Mutating a minibinder against a DUF86 domain-containing protein

A tryptophan sits among the leucines and isoleucines of a mostly helical site on our target, a DUF86 domain-containing protein from Nitrobacteraceae. Facing it is a 65-residue minibinder with two helices. All structures and binding effects here are predicted by computation, and none is measured.

Target sequence: MPPSLGDRLTHIATAIQNIRGALAGRVLGDLQSDPVLLAAVERFLERISETSRHIPQDLKASEPTINWRRLADFGNWLRHGYHATDAGLL

Starting binder: MPKKDLIIIKFLKFLGRLMDYLFNRRIKKKKGIEVDDDDFLTKEEFEELKKKMKEIEEFLKKEED

The two are predicted to dock like this:
């Protein structure tokens, strides 16, 4: 059975909490210098990205200040190593 | 829709800032270009993001009642 909107938002909240825990006591430079931290943060952001693709369009339209394309594209950039010069993914 | 869901949705805007930073950092690192923090995510913005994540966690604990 596919997850409900509420289940999907709960999955996002769980990923947010995991990011908060990983970043507790850390500064921005730690993302540049700690590959384990970076990998953990990116993994949880990837989960948010994938889940966001399944949020209904009418909800997305009701929140136009959120860059839904960026949210959705982030996981794709990480997974596929997309080579577009603007994206320059890994 | 539940207040929990609205708070999660509103926070996604701030997560976009972190995603943009990490994406641009990877592009610049791959091309050997130095990252300019003023253009994407400042140290102050990062600390505010962490604070908002903590506020969300605290709110969600209250909603478990």
């Amino acid at each position: 059975m596919p997850p409900s909107l509420g289940d999907r938002l709960t999955h996002i909240a769980t990923a947010i909490q995991n990011i908060r825990g990983a970043l507790a006591g850390r500064v921005l430079g730690d993302l540049q210098s700690d590959p384990v931290l970076l990998a953990a943060v990116e993994r949880f952001l990837e989960r948010i990205s994938e889940t966001s693709r399944h949020i209904p369009q009418d909800l997305k339209a009701s929140e136009p200040t959120i860059n839904w394309r960026r949210l959705a594209d982030f996981g794709n950039w990480l997974r596929h190593g997309y080579h577009a010069t603007d994206a320059g993914l890994l | 829709m539940p207040k929990k869901d609205l708070i999660i949705i509103k926070f996604l805007k701030f997560l976009g800032r972190l995603m943009d930073y990490l994406f641009n950092r990877r592009i610049k690192k791959k091309k050997g270009i130095e990252v300019d923090d003023d253009d994407f995510l400042t140290k102050e913005e990062f600390e505010e993001l962490k604070k908002k994540m903590k506020e969300i966690e605290e709110f969600l604990k209250k909603e478990e009642d």

Each mutant is made from, and compared with, the current lead, which at first is the starting binder. Mutations are always in the binder.

1. Q: Does lysine 50 to glutamate impair predicted binding? A: Yes, severely. Lys50, in the binder's second helix, rests against target Leu23 and hydrogen-bonds to the backbone of target Arg26. The mutant cannot be placed on the target with confidence. Glutamate is shorter and cannot donate a hydrogen bond to a backbone carbonyl, which may explain the loss.

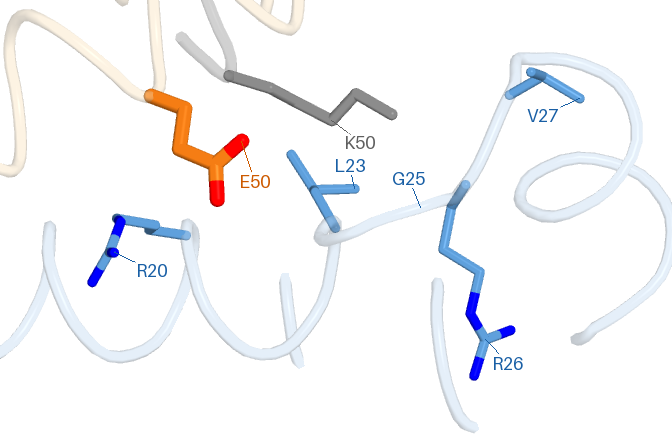
Lysine 50 to glutamate near target Leu23 and Arg26, with the old side chain gray, the new one orange and target residues blue. The close-ups each come from a single predicted structure, whose polar contacts are dashed; the discussion ignores those that don't recur across predictions.

2. Q: True or false: phenylalanine 46 to histidine would boost predicted affinity. A: False; it falls sharply. Phe46, also in the second helix, nestles among target Leu23, Val27, Leu28 and Leu31. With histidine, no reliable model of the complex emerges. A smaller, polar ring is probably a poor match for this oily patch.

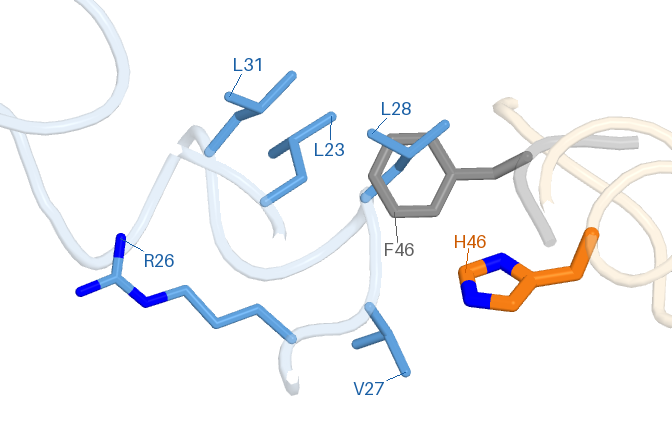
Phenylalanine 46 to histidine, with target Leu23, Val27, Leu28 and Leu31.

3. Q: What does methionine 53 to glycine do to modelled binding? A: It impairs it. Met53 lies across target Ile16, Ile19 and Arg20, whereas glycine offers only a backbone hydrogen bond to target Gln17. Binder Ile27 gains contact with target Tyr82, but the lost packing and glycine's tendency to loosen a helix probably outweigh that.

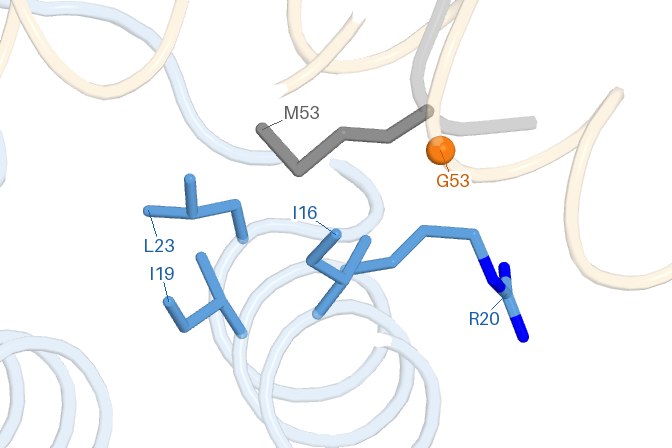
Methionine 53 to glycine, with target Ile16, Ile19 and Arg20.

4. Q: Does glutamate 57 to tyrosine impair predicted binding? A: No; it stays about the same. Glu57, late in the second helix, lies against target Gln17 and Arg20 and forms a salt bridge with the arginine. Tyrosine keeps the packing without the bridge, while binder Lys54 loses touch with Arg20. The charge pair seems dispensable when a ring covers the same surface, but the current lead is unchanged.

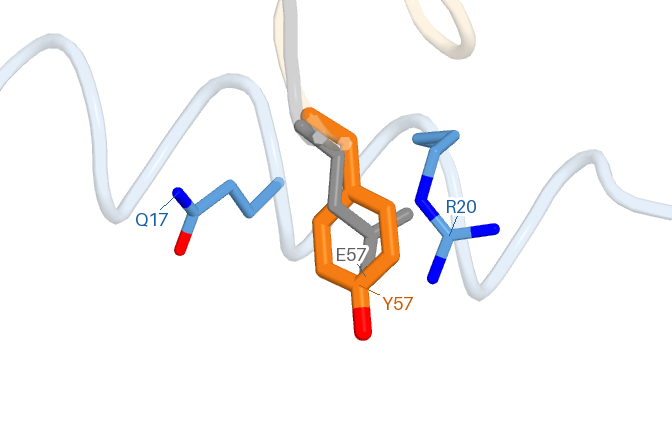
Glutamate 57 to tyrosine, with target Gln17 and Arg20.

5. Q: True or false: lysine 13 to tyrosine, together with isoleucine 56 to leucine, would boost computed affinity. A: True, it rises. In the first helix, Lys13 rests on target Ile66, while tyrosine only grazes Thr65 and Ile66. In the second, Ile56 has no lasting contact, but leucine reaches target Ile16. Binder Lys10 also gains a salt bridge with target Glu63, and binder Phe23 and Ile27 meet target Tyr82. Added hydrophobic packing may help, though neither mutation can be credited alone. Both are carried forward in the new current lead.

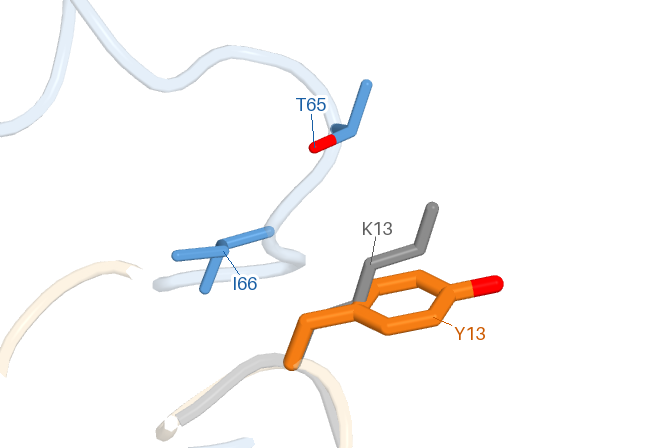
Lysine 13 to tyrosine, with target Thr65 and Ile66.

6. Q: What do arginine 26 to phenylalanine and glutamate 57 to tryptophan together do to predicted binding? A: They impair it badly. Binder Arg26, in the first helix, pairs with target Glu42 and leans on Leu78, while Glu57 pairs with target Arg20. Neutral rings can form neither salt bridge, and the mutant's placement is uncertain. The earlier tolerance of tyrosine at 57 casts suspicion on position 26, but tryptophan is bulkier and could contribute.

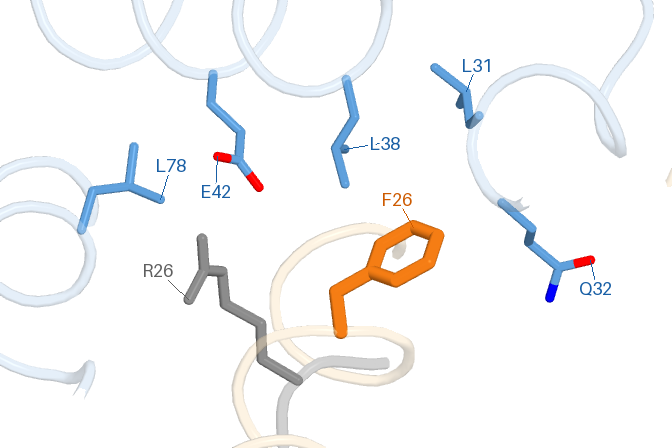
Arginine 26 to phenylalanine, with target Leu38, Glu42 and Leu78.

7. Q: Does isoleucine 8 to methionine impair modelled binding? A: Yes, greatly. Both side chains touch target Leu9, Ile12 and Ala13 from the first helix, so local contacts do not explain the drop. Elsewhere, some contacts form and others vanish, including the salt bridge from binder Lys10 to target Glu63. Perhaps branched isoleucine seats the helix more firmly than flexible methionine does.

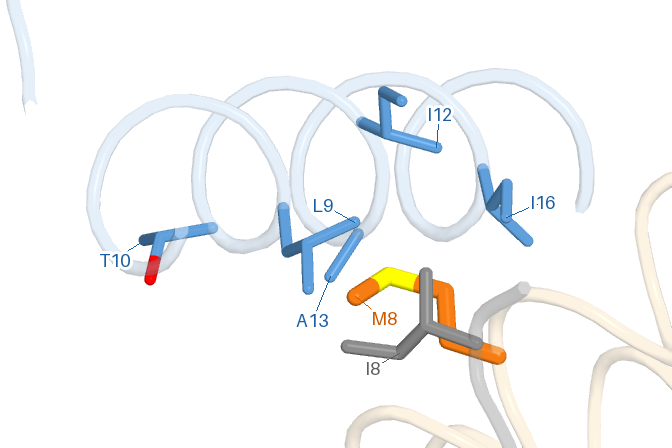
Isoleucine 8 to methionine, with target Leu9, Ile12 and Ala13.

8. Q: True or false: lysine 10 to arginine, together with methionine 53 to alanine, would boost predicted affinity. A: False; it stays roughly level, and neither is kept. Arg10 preserves the salt bridge with target Glu63. Ala53 gives up target Ile16 and Ile19, but still touches Arg20 and makes a backbone hydrogen bond to Gln17. Alanine favors helices, which may be why this mutant avoids the drop seen with glycine, although the accompanying mutation and different lead blur the comparison.

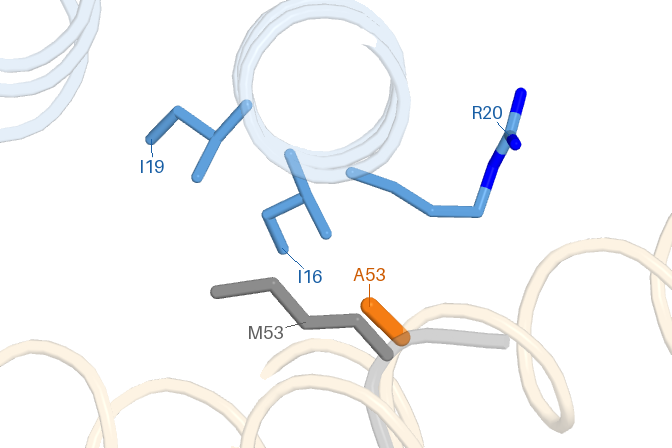
Methionine 53 to alanine, with target Ile16, Ile19 and Arg20.

9. Q: What does aspartate 37 to leucine do to computed binding? A: It enhances it. Asp37, in the loop between the binder's helices, hydrogen-bonds to target Gln32, which leucine merely brushes. These contacts do not account for the gain; removing a charge from an acidic loop might suit the bound shape. Leu37 joins the current lead.

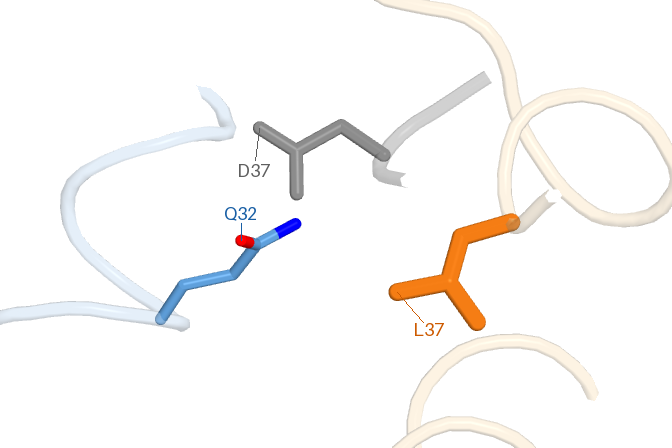
Aspartate 37 to leucine near target Gln32, with the old binder laid onto the new pose.

10. Q: Does isoleucine 7 to lysine impair predicted binding? A: No; it is left essentially intact. Neither residue makes lasting contact with the target from this spot in the first helix, which probably explains why a charge is tolerated. The current lead keeps isoleucine.

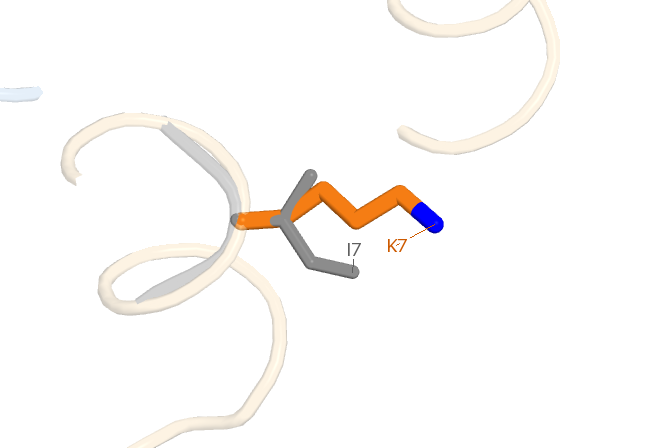
Isoleucine 7 to lysine, with no target residue close enough to be drawn.

11. Q: True or false: leucine 12 to proline would boost modelled affinity. A: False; it drops steeply. Leu12 sits against target Trp68 and Leu71. Proline holds on to Leu71 alone, and binder Leu15 loses target Ile16. Lacking a backbone amide hydrogen, proline probably distorts the first helix as well as filling less space.

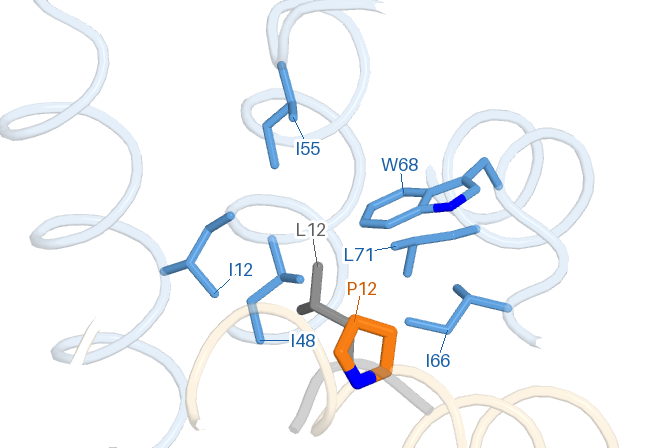
Leucine 12 to proline, with target Trp68 and Leu71.

12. Q: What does aspartate 5 to tyrosine do to predicted binding? A: It leaves it about unchanged, and the mutation is not kept. Asp5, near the start of the first helix, touches target Leu9. Tyrosine adds target Gly6, and binder Ile9 meets target Glu63. The extra contact may be too peripheral to matter.

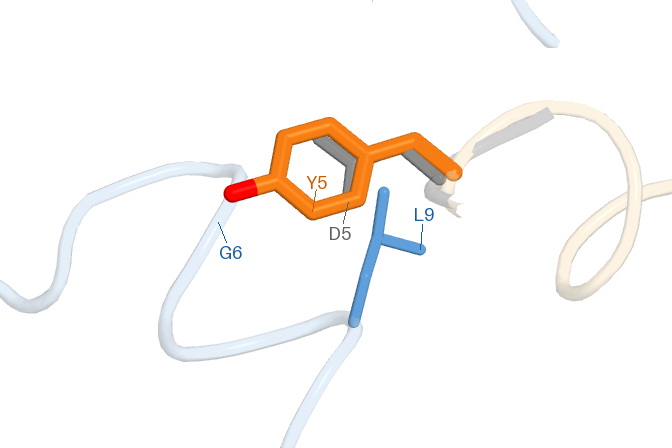
Aspartate 5 to tyrosine, with target Gly6 and Leu9.

13. Q: Does leucine 37 to tryptophan impair computed binding? A: Yes, it does. Leucine's light touch on target Gln32 disappears, and the large ring finds no lasting partner, although binder Asp20 now rests against target Arg70. These small shifts explain little, but greater hydrophobic bulk alone does not seem to serve this loop.

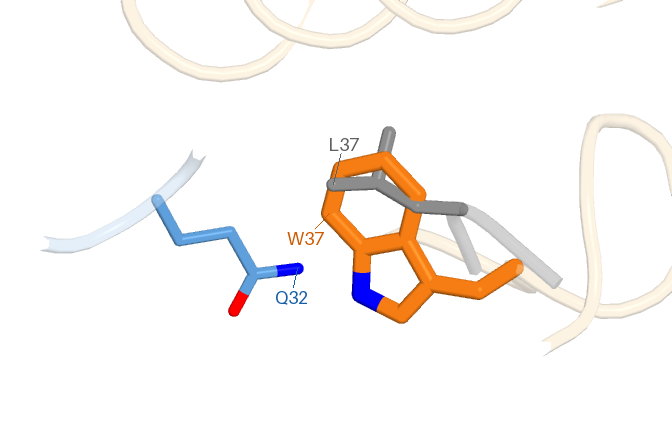
Leucine 37 to tryptophan, with target Gln32.

14. Q: True or false: leucine 12 to phenylalanine would boost predicted affinity. A: False; it falls a long way. The ring keeps leucine's partners, target Trp68 and Leu71, and also reaches Ile48, Ser52 and Ile55. Yet nearby contacts rearrange, with binder Met1, Asp5 and Ile8 losing target Leu59, Leu9 and Ile12, respectively. An oversized side chain may be pushing the helix out of position, so touching more residues need not mean fitting better.

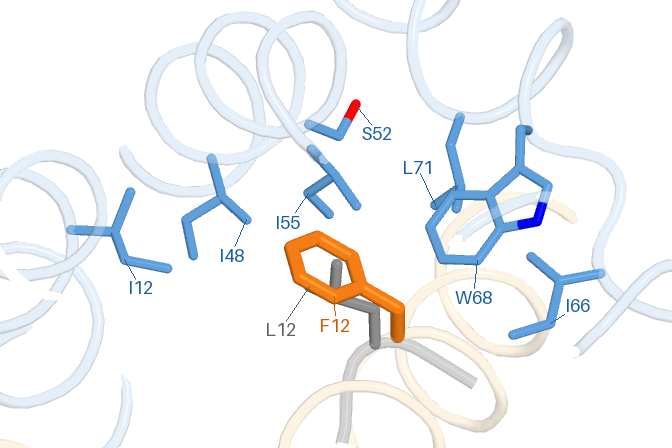
Leucine 12 to phenylalanine, with target Ile48, Ser52, Ile55, Trp68 and Leu71.

15. Q: What does aspartate 5 to isoleucine do to modelled binding? A: It weakens it. Isoleucine retains target Leu9 and adds Leu59, and binder Ile9 and Tyr13 gain contacts, while binder Ile8 loses target Ala13. Since tyrosine is tolerated here, losing the charge is an unlikely explanation. Branching close to the backbone may instead shift the start of the helix.

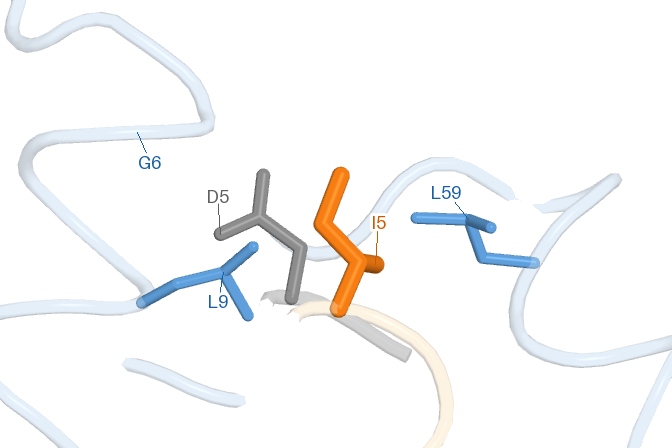
Aspartate 5 to isoleucine, with target Gly6, Leu9 and Leu59.

16. Q: Does tyrosine 13 to lysine, together with arginine 26 to phenylalanine, impair predicted binding? A: Yes, heavily. Tyr13 only skims target Thr65 and Ile66, whereas binder Arg26 provides the salt bridge to target Glu42 and contact with Leu78. The mutant yields no trustworthy bound structure. Lysine at 13 is compatible with the starting complex, and both mutants containing Phe26 fare poorly, so losing the arginine is the likelier cause, though it is never tested alone.

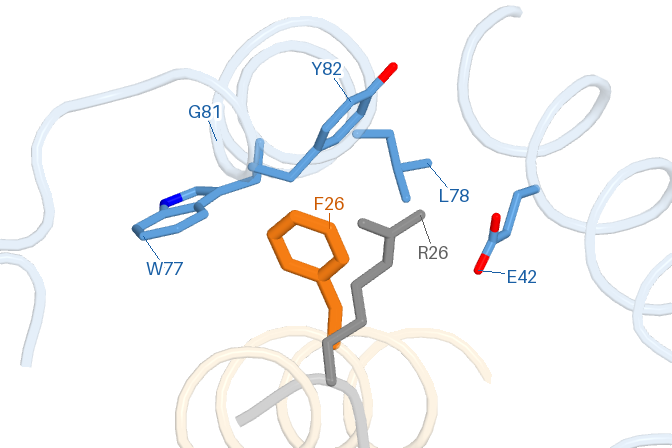
Arginine 26 to phenylalanine, with target Glu42, Trp77, Leu78 and Tyr82.

The best design overall is mutant 9, which carries lysine 13 to tyrosine, aspartate 37 to leucine and isoleucine 56 to leucine. It is predicted to bind far better than the starting binder, and its interface is modelled with confidence.

Final binder: MPKKDLIIIKFLYFLGRLMDYLFNRRIKKKKGIEVDLDDFLTKEEFEELKKKMKELEEFLKKEED

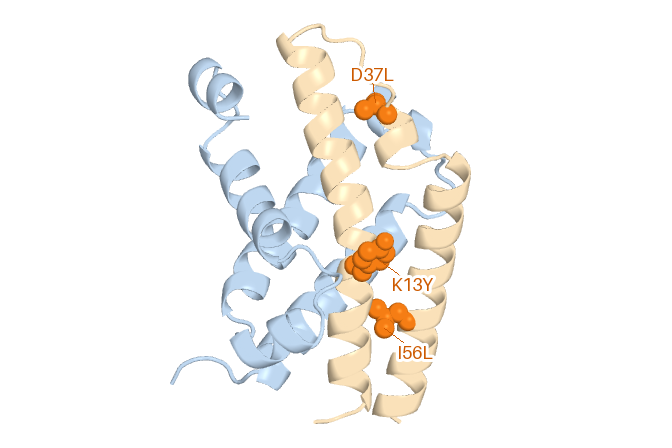
The whole final complex, with the target pale blue, the binder pale orange and side chains that differ from the start as orange spheres.

For this target, the predictions favor closely fitted hydrophobic side chains: isoleucine at binder position 8 against target Leu9, Ile12 and Ala13, leucine at 12 against Trp68 and Leu71, and phenylalanine at 46 in the patch around Leu23 and Leu28. They also favor lysine at 50 for the target backbone and, less certainly, arginine at 26 for target Glu42. Tyr13 and Leu56 are favored as a pair, and leucine does best of the residues tried at 37.

There appears to be room for lysine at 7, tyrosine at 5 or 57, and arginine at 10 combined with alanine at 53. The predictions argue against proline or phenylalanine at 12, glycine at 53, histidine at 46, glutamate at 50 and probably phenylalanine at 26. They also discourage methionine at 8, isoleucine at 5 and tryptophan at 37, where shape seems to matter more than simply being hydrophobic.